# Designing a minibinder against a gammaproteobacterial zinc-finger protein

A binder for this site must fit a surface that mixes basic, acidic and aromatic side chains across helices, strands and loops. Covering such a surface displaces water, so buried polar groups need new partners. The target is a zinc-finger-containing protein from Gammaproteobacteria, possibly a single domain, and the binder has 91 residues. All structures and binding effects described here are computed, not measured.

Target sequence: MNIFCTACQSIIKARLTTGAEVYLHRKDLHNLNFWICNDCKNFVGCHKSGNGKKPLGNIATPKIKKMRQQIHARLDPIWQSGRYKRAEVYKILSNKIGKEYHAALIASEEEAEMVLKYIQELELNHEAKI

Starting binder: QDELEEEAYDFLENLRDKAESSTLPSADEEEIDEAVEELREARGKITKKQLMSLIAKLFFGGDGSDFSYLASIMSKSDYEQLNKLVELLNQ

Computed backbone of the complex, before any changes:
Amino acid sequence: MNIFCTACQSIIKARLTTGAEVYLHRKDLHNLNFWICNDCKNFVGCHKSGNGKKPLGNIATPKIKKMRQQIHARLDPIWQSGRYKRAEVYKILSNKIGKEYHAALIASEEEAEMVLKYIQELELNHEAKI
Amino acid sequence: QDELEEEAYDFLENLRDKAESSTLPSADEEEIDEAVEELREARGKITKKQLMSLIAKLFFGGDGSDFSYLASIMSKSDYEQLNKLVELLNQ
């Protein structure tokens, strides 16, 4: 399957594999499907629905995955506090980036940094209402 | 009713986004719709452990007894939101 690889910064022909290859010490993941980049060895998981082979997003490096976690850690409290609805927050981000926002589609460290900047602007607006 | 449904969608869709942002399996929109309907039918009879089992099964398959994947992606604030959802389900 053709998937964008963030390390390679290109669409590559990903190979279907399982957790037995990419998560050797996580036996609970061994029955799950993954798409791997043969060049960089990074991988992406799959949706459970259908045949279990639809990729969740692009093939991300460990650093991009970590930055996506940092994004959620800052974004989620903004709507979990109740000051904004979740849909409102995601619409604001989508408008700022000019496309529908999905964390799993962040394709570079630069893009992740831009999203973090927009979240900081939302945080400042939230605090200013106090 | 509307509060339960809104809270359930917010929780499950956020968890989907976090699973999609990692290498873990995730649920699609149809699976989340079905789960919200199942939660409405389970009102008044669900524990926190039963809710976590339903979610683990929804996202990762199996019988829902393994919570390690959920624990790997859920923050403290996500657990607080789960507690609110359990309260709504048992009203």

The binder's first helix lies along target His72, Asp76, Trp79 and Arg86, and the following loop reaches target Val44, Lys48 and Ser49. Each trial modifies the template, meaning the best design so far, and is compared with it. Residues belong to the binder unless marked as the target's.

## Trial 1

Phe59→Ala, Phe60→Tyr and Tyr69→Ile leave predicted binding about the same. Positions 59 and 60, in helix 3, only graze the target before and after. In helix 4, isoleucine gives up the tyrosine's packing on target Asp28 and Leu29, suggesting that this contact is dispensable.

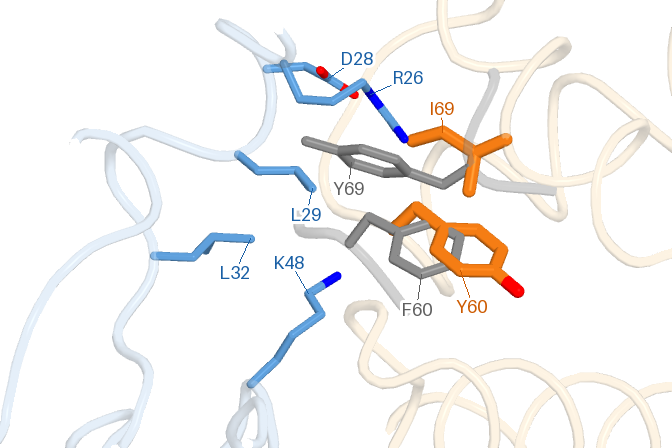
Tyr69→Ile and Phe60→Tyr near target Arg26, Asp28, Leu29, Leu32 and Lys48, with old side chains gray, new ones orange and target residues blue. Dashes in these pictures mark polar contacts in a single prediction; only those that persist from model to model count as bonds in the text.

## Trial 2

With Thr23→Gly, Tyr69→Phe and Asp78→Ser, predicted binding is essentially unchanged. Loop residue 23 trades a hydrogen bond to target Tyr23 and packing on target Val44 and Lys65 for a backbone hydrogen bond to target Gly45. Phe69 packs on target Tyr23, Arg26 and Leu29. Ser78, in helix 5, removes a like-charge approach to target Asp76 but also a hydrogen bond to target Gln80. Gains and losses may cancel.

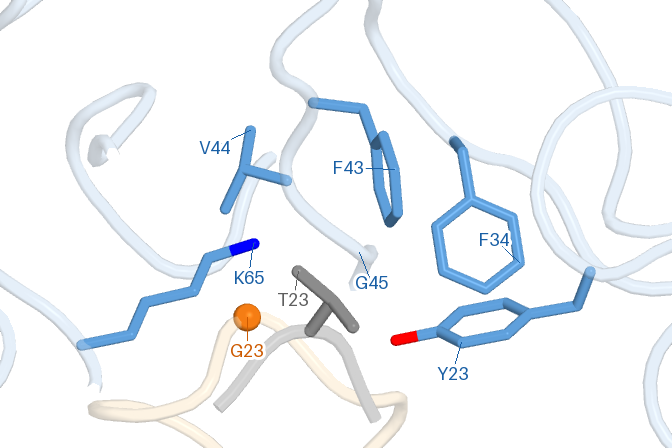
Thr23→Gly with target Tyr23, Val44, Gly45 and Lys65.

## Trial 3

Asp17→Tyr, Glu20→Phe and Ser77→Val make predicted binding much weaker, and the variant cannot be placed reliably. In the template, Asp17 forms a salt bridge with target Arg86 and a hydrogen bond to target Tyr90. Glu20 lies against target Leu56, and Ser77 hydrogen-bonds to target Gln80. Lost polar pairs or crowding by two rings on helix 1 could be responsible.

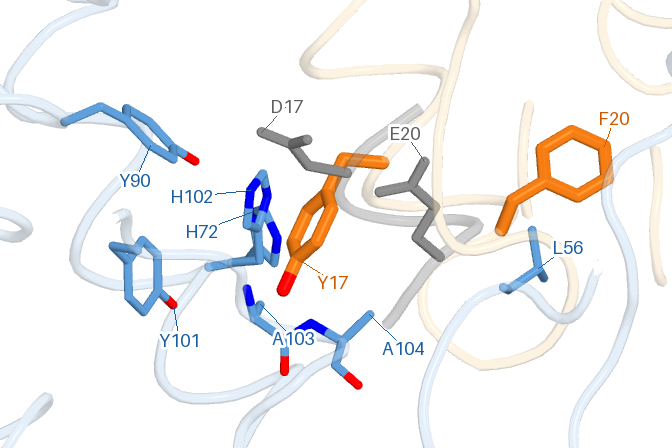
Asp17→Tyr and Glu20→Phe, laid onto the template's pose, near target Leu56, His72 and Tyr90.

## Trial 4

Lys18→Glu, Asp28→Glu and Lys57→Leu give much weaker predicted binding. No dependable pose emerges. Lys18 normally rests on target His72 and pairs with target Asp76, so reversing its charge plausibly turns attraction into repulsion. Disturbing the hydrogen bond from Asp28 to target Ser49 may also matter, whereas Lys57 has little contact to lose.

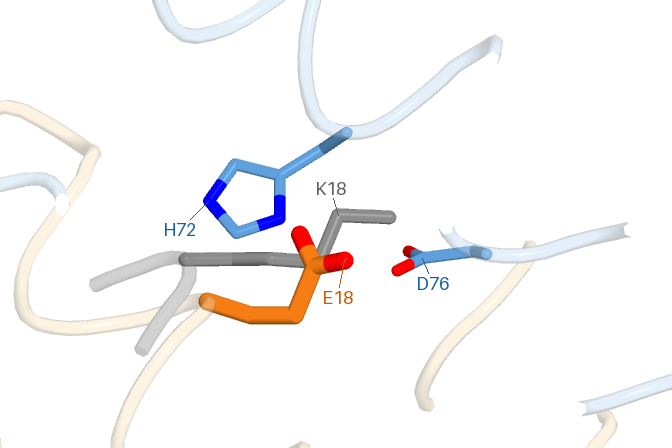
Lys18→Glu with target His72 and Asp76.

## Trial 5

Predicted binding holds steady after Glu6→Asn, Leu58→Met and Phe59→Leu. Position 58 hydrogen-bonds to target Lys48 through its backbone, which methionine does just as leucine does. Glu6 loses only a glancing contact with target Lys85, and position 59 stays peripheral.

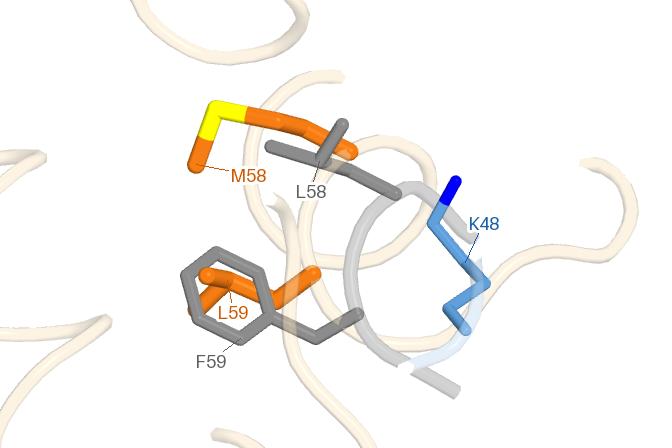
Leu58→Met and Phe59→Leu beside target Lys48.

## Trial 6

Phe60→Trp and Ser68→Gln make no appreciable difference to predicted binding. The larger ring still only brushes target Lys48. Gln68 loses the serine's hydrogen bond to target Asp28, which therefore seems to contribute little.

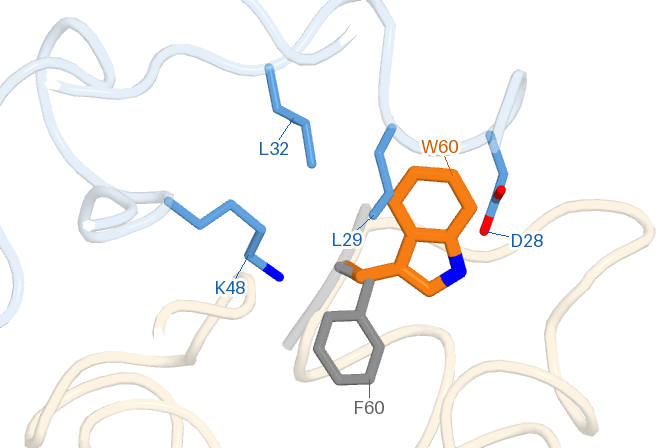
Phe60→Trp near target Asp28, Leu29, Leu32 and Lys48.

## Trial 7

Asp17→Glu, Thr23→Gly and Glu31→Ile keep predicted binding level with the template. The longer Glu17 leaves target Arg86 and Tyr90 to pack on target His72 and hydrogen-bond to the backbone of target Ala103. Gly23 again bonds to target Gly45. In helix 2, Ile31 forfeits the salt bridge to target Lys48, and the nearby loop loses hydrogen bonds to target Lys48 and Ser49. The new contacts may offset these losses.

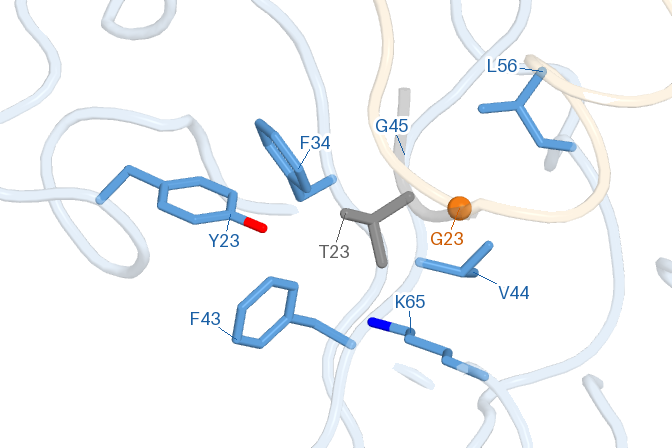
Thr23→Gly among target Tyr23, Val44, Gly45 and Leu56.

## Trial 8

After Glu6→Tyr, Phe59→Leu and Asp78→Phe, predicted binding is far weaker and the pose is uncertain. Leu59 is tolerated in trial 5, which points toward the new aromatics. Asparagine at 6 and serine at 78 also appear in neutral variants, so added bulk is a likelier cause than lost charge.

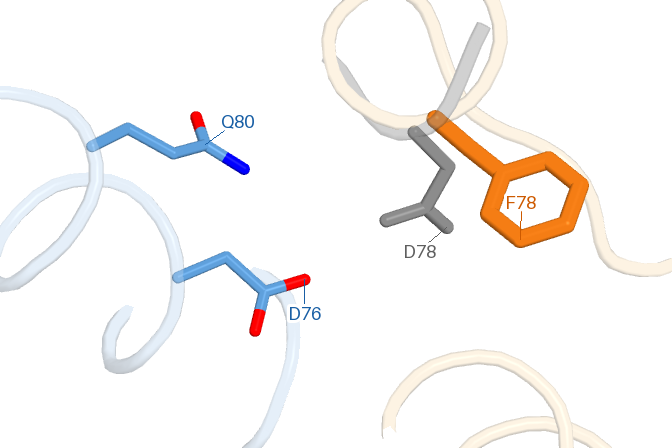
Asp78→Phe with target Asp76 and Gln80.

## Trial 9

Glu31→Tyr with Phe59→Met weakens predicted binding, leaving no trustworthy pose. Tyrosine cannot replace the glutamate's salt bridge to target Lys48, but neither can isoleucine in trial 7. Since position 59 accepts other side chains, a large ring at 31 is the more plausible problem.

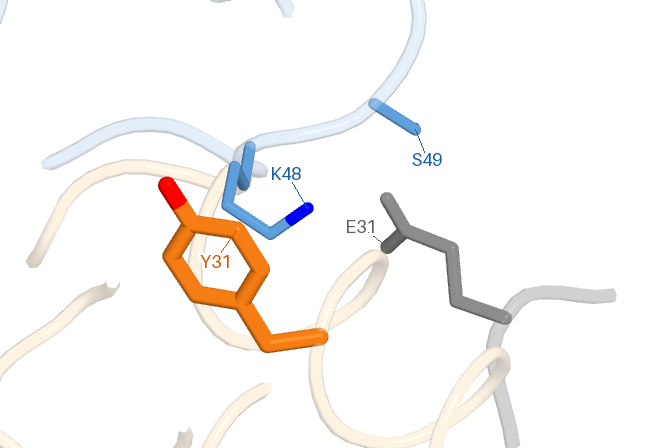
Glu31→Tyr, laid onto the template's pose, beside target Lys48 and Ser49.

## Trial 10

Glu31→Trp and Ser68→His also yield weaker predicted binding. Neither new ring makes lasting contact, so the links to target Lys48, Ser49 and Asp28 from these positions go unreplaced. This fits a poor tolerance for aromatics at 31, though His68 may share responsibility.

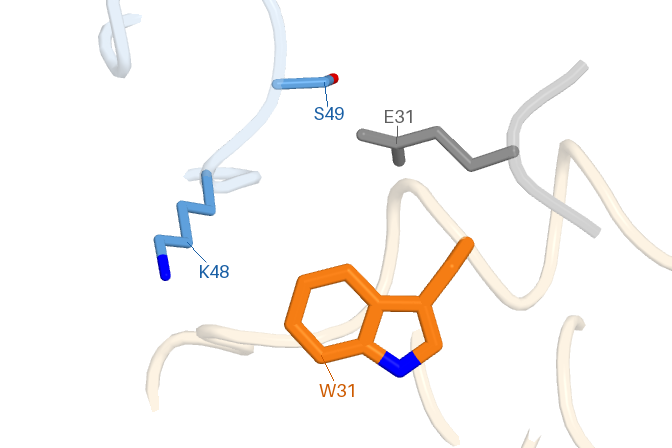
Glu31→Trp beside target Lys48 and Ser49.

## Trial 11

Ala27→Pro and Gln81→Phe make predicted binding stronger, and this variant becomes the template. In helix 5, Phe81 replaces a hydrogen bond to target Gln80 with packing on that residue, while still lying against target Trp79, a natural partner for a ring. Pro27 hardly meets the target but may stiffen its loop. Asn14 also gains hydrogen bonds to target Arg86 and Tyr90. The two substitutions' shares cannot be separated.

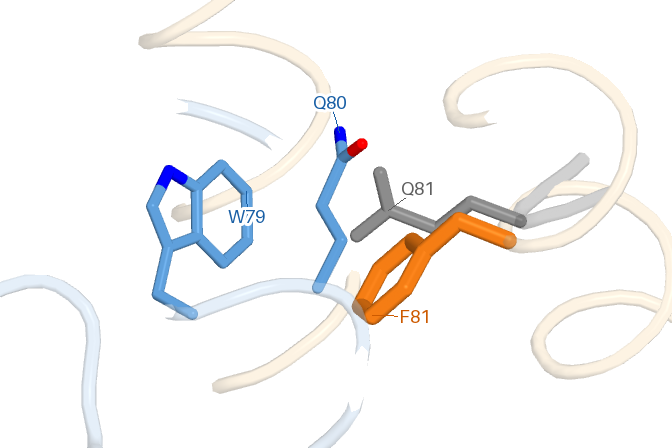
Gln81→Phe with target Trp79 and Gln80.

## Trial 12

Predicted binding is stronger with Thr23→Gly and Leu24→Glu, and both are carried forward. Gly23 exchanges packing on target Val44 for the backbone bond to target Gly45. Where Leu24 only skims target Leu29 and Leu56, Glu24 forms a salt bridge with target Arg26. Tyr69 also settles against target Arg26 and Asp28. Because Gly23 appears in neutral trials, the new charge pair is an attractive explanation, although it is never tested alone.

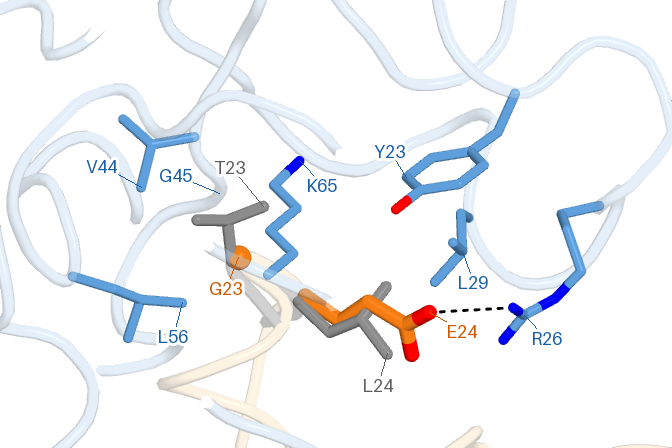
Thr23→Gly and Leu24→Glu with target Arg26, Leu29, Val44 and Gly45.

## Trial 13

Asn14→Pro and Phe59→Tyr leave predicted binding much weaker. Pro14 still packs on target Trp79 and Arg86 but loses the hydrogen bond to target Asp76, while Tyr59 stays marginal. Proline lacks the backbone NH that a helix needs, so it may distort helix 1. Several new polar contacts along that helix do not compensate.

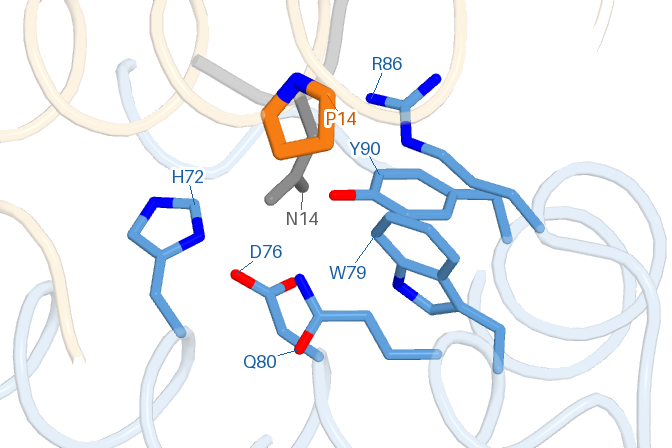
Asn14→Pro near target Asp76, Trp79 and Arg86.

## Trial 14

Asn14→Ser, Leu39→Ile and Ser75→Thr strengthen predicted binding, giving a new template. Ser14 keeps only the packing on target Trp79, so the lost bond to target Asp76 is unlikely by itself to explain trial 13. Thr75, in a loop, newly packs on target Ala73, a small nonpolar partner suited to its added methyl group. Ser21 gains a hydrogen bond to target His72, and position 39 remains out of contact. No substitution can be credited individually.

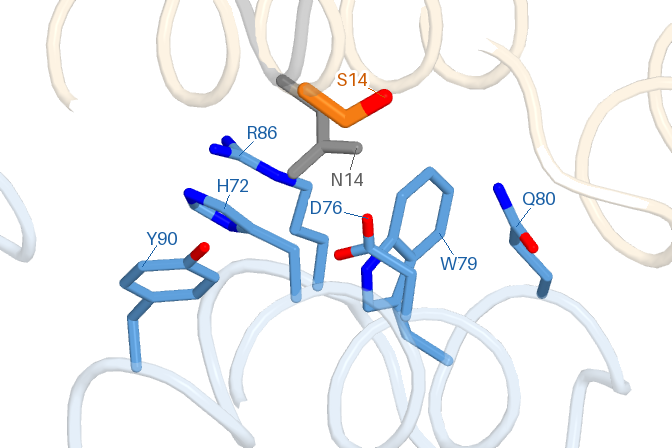
Asn14→Ser near target His72, Asp76, Trp79 and Arg86.

## Trial 15

With Ser26→Asp, Ser65→Lys and Asp78→Ser, predicted binding is weaker. Asp26 makes no salt bridge with nearby target Lys48, and position 65 remains without a partner. Ser78 drops the hydrogen bond to target Gln80, and Phe81 comes off target Trp79. That loss may outweigh relief from the repulsion with target Asp76.

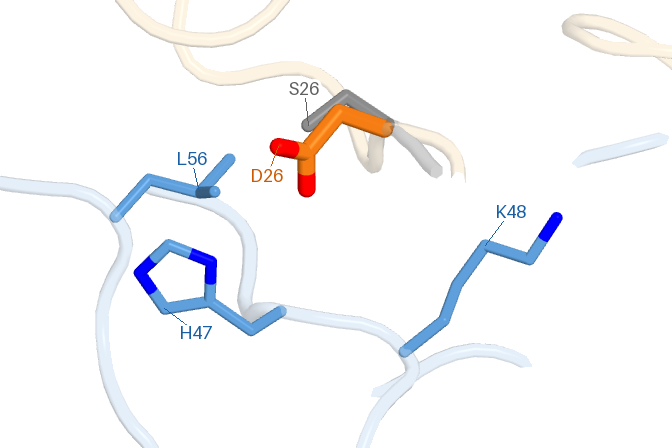
Ser26→Asp near target His47, Lys48 and Leu56.

## Trial 16

Met52→Leu, Ser53→Asn and Asp78→Ser result in far weaker predicted binding. Positions 52 and 53, in helix 3, make no steady target contact in either form. Phe81 again leaves target Trp79, hinting that Asp78 helps position the ring, a role absent in trial 2, where 81 is glutamine. The contacts do not explain why this drop exceeds that of trial 15.

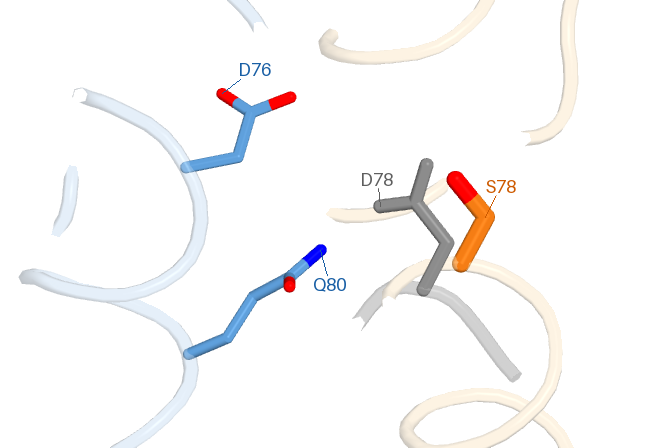
Asp78→Ser with target Asp76 and Gln80.

## The resulting design

The best design is the template from trial 14. It carries Asn14→Ser, Thr23→Gly, Leu24→Glu, Ala27→Pro, Leu39→Ile, Ser75→Thr and Gln81→Phe. Its predicted binding is much stronger than the starting binder's, and its interface is modelled with confidence.

Final binder: QDELEEEAYDFLESLRDKAESSGEPSPDEEEIDEAVEEIREARGKITKKQLMSLIAKLFFGGDGSDFSYLASIMTKSDYEFLNKLVELLNQ

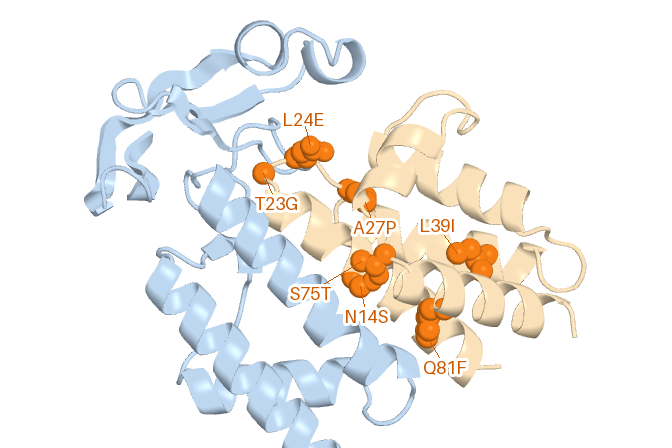
The whole final complex, with the target pale blue, the binder pale orange and side chains that differ from the start as orange spheres.

## What this target wants

The predictions favor an unbroken helix 1 with complementary charges: an acid at 17, which in the final design faces target Arg86, and lysine at 18 facing target Asp76. Small polar residues fit at 14, against target Trp79, and at 21, against target His72. In the following loop, they favor glycine at 23 for backbone pairing with target Gly45, glutamate at 24 for target Arg26, and proline at 27. Farther along, they favor threonine at 75 on target Ala73 and phenylalanine at 81 on target Trp79 and Gln80, with Asp78 retained despite its acidic neighbor on the target.

Positions 59 and 60 appear permissive. The predictions argue against proline at 14, an acid at 18, and aromatics at 6, 17, 20, 31 or 78. Because every trial combines substitutions, each of these single-position preferences is an inference.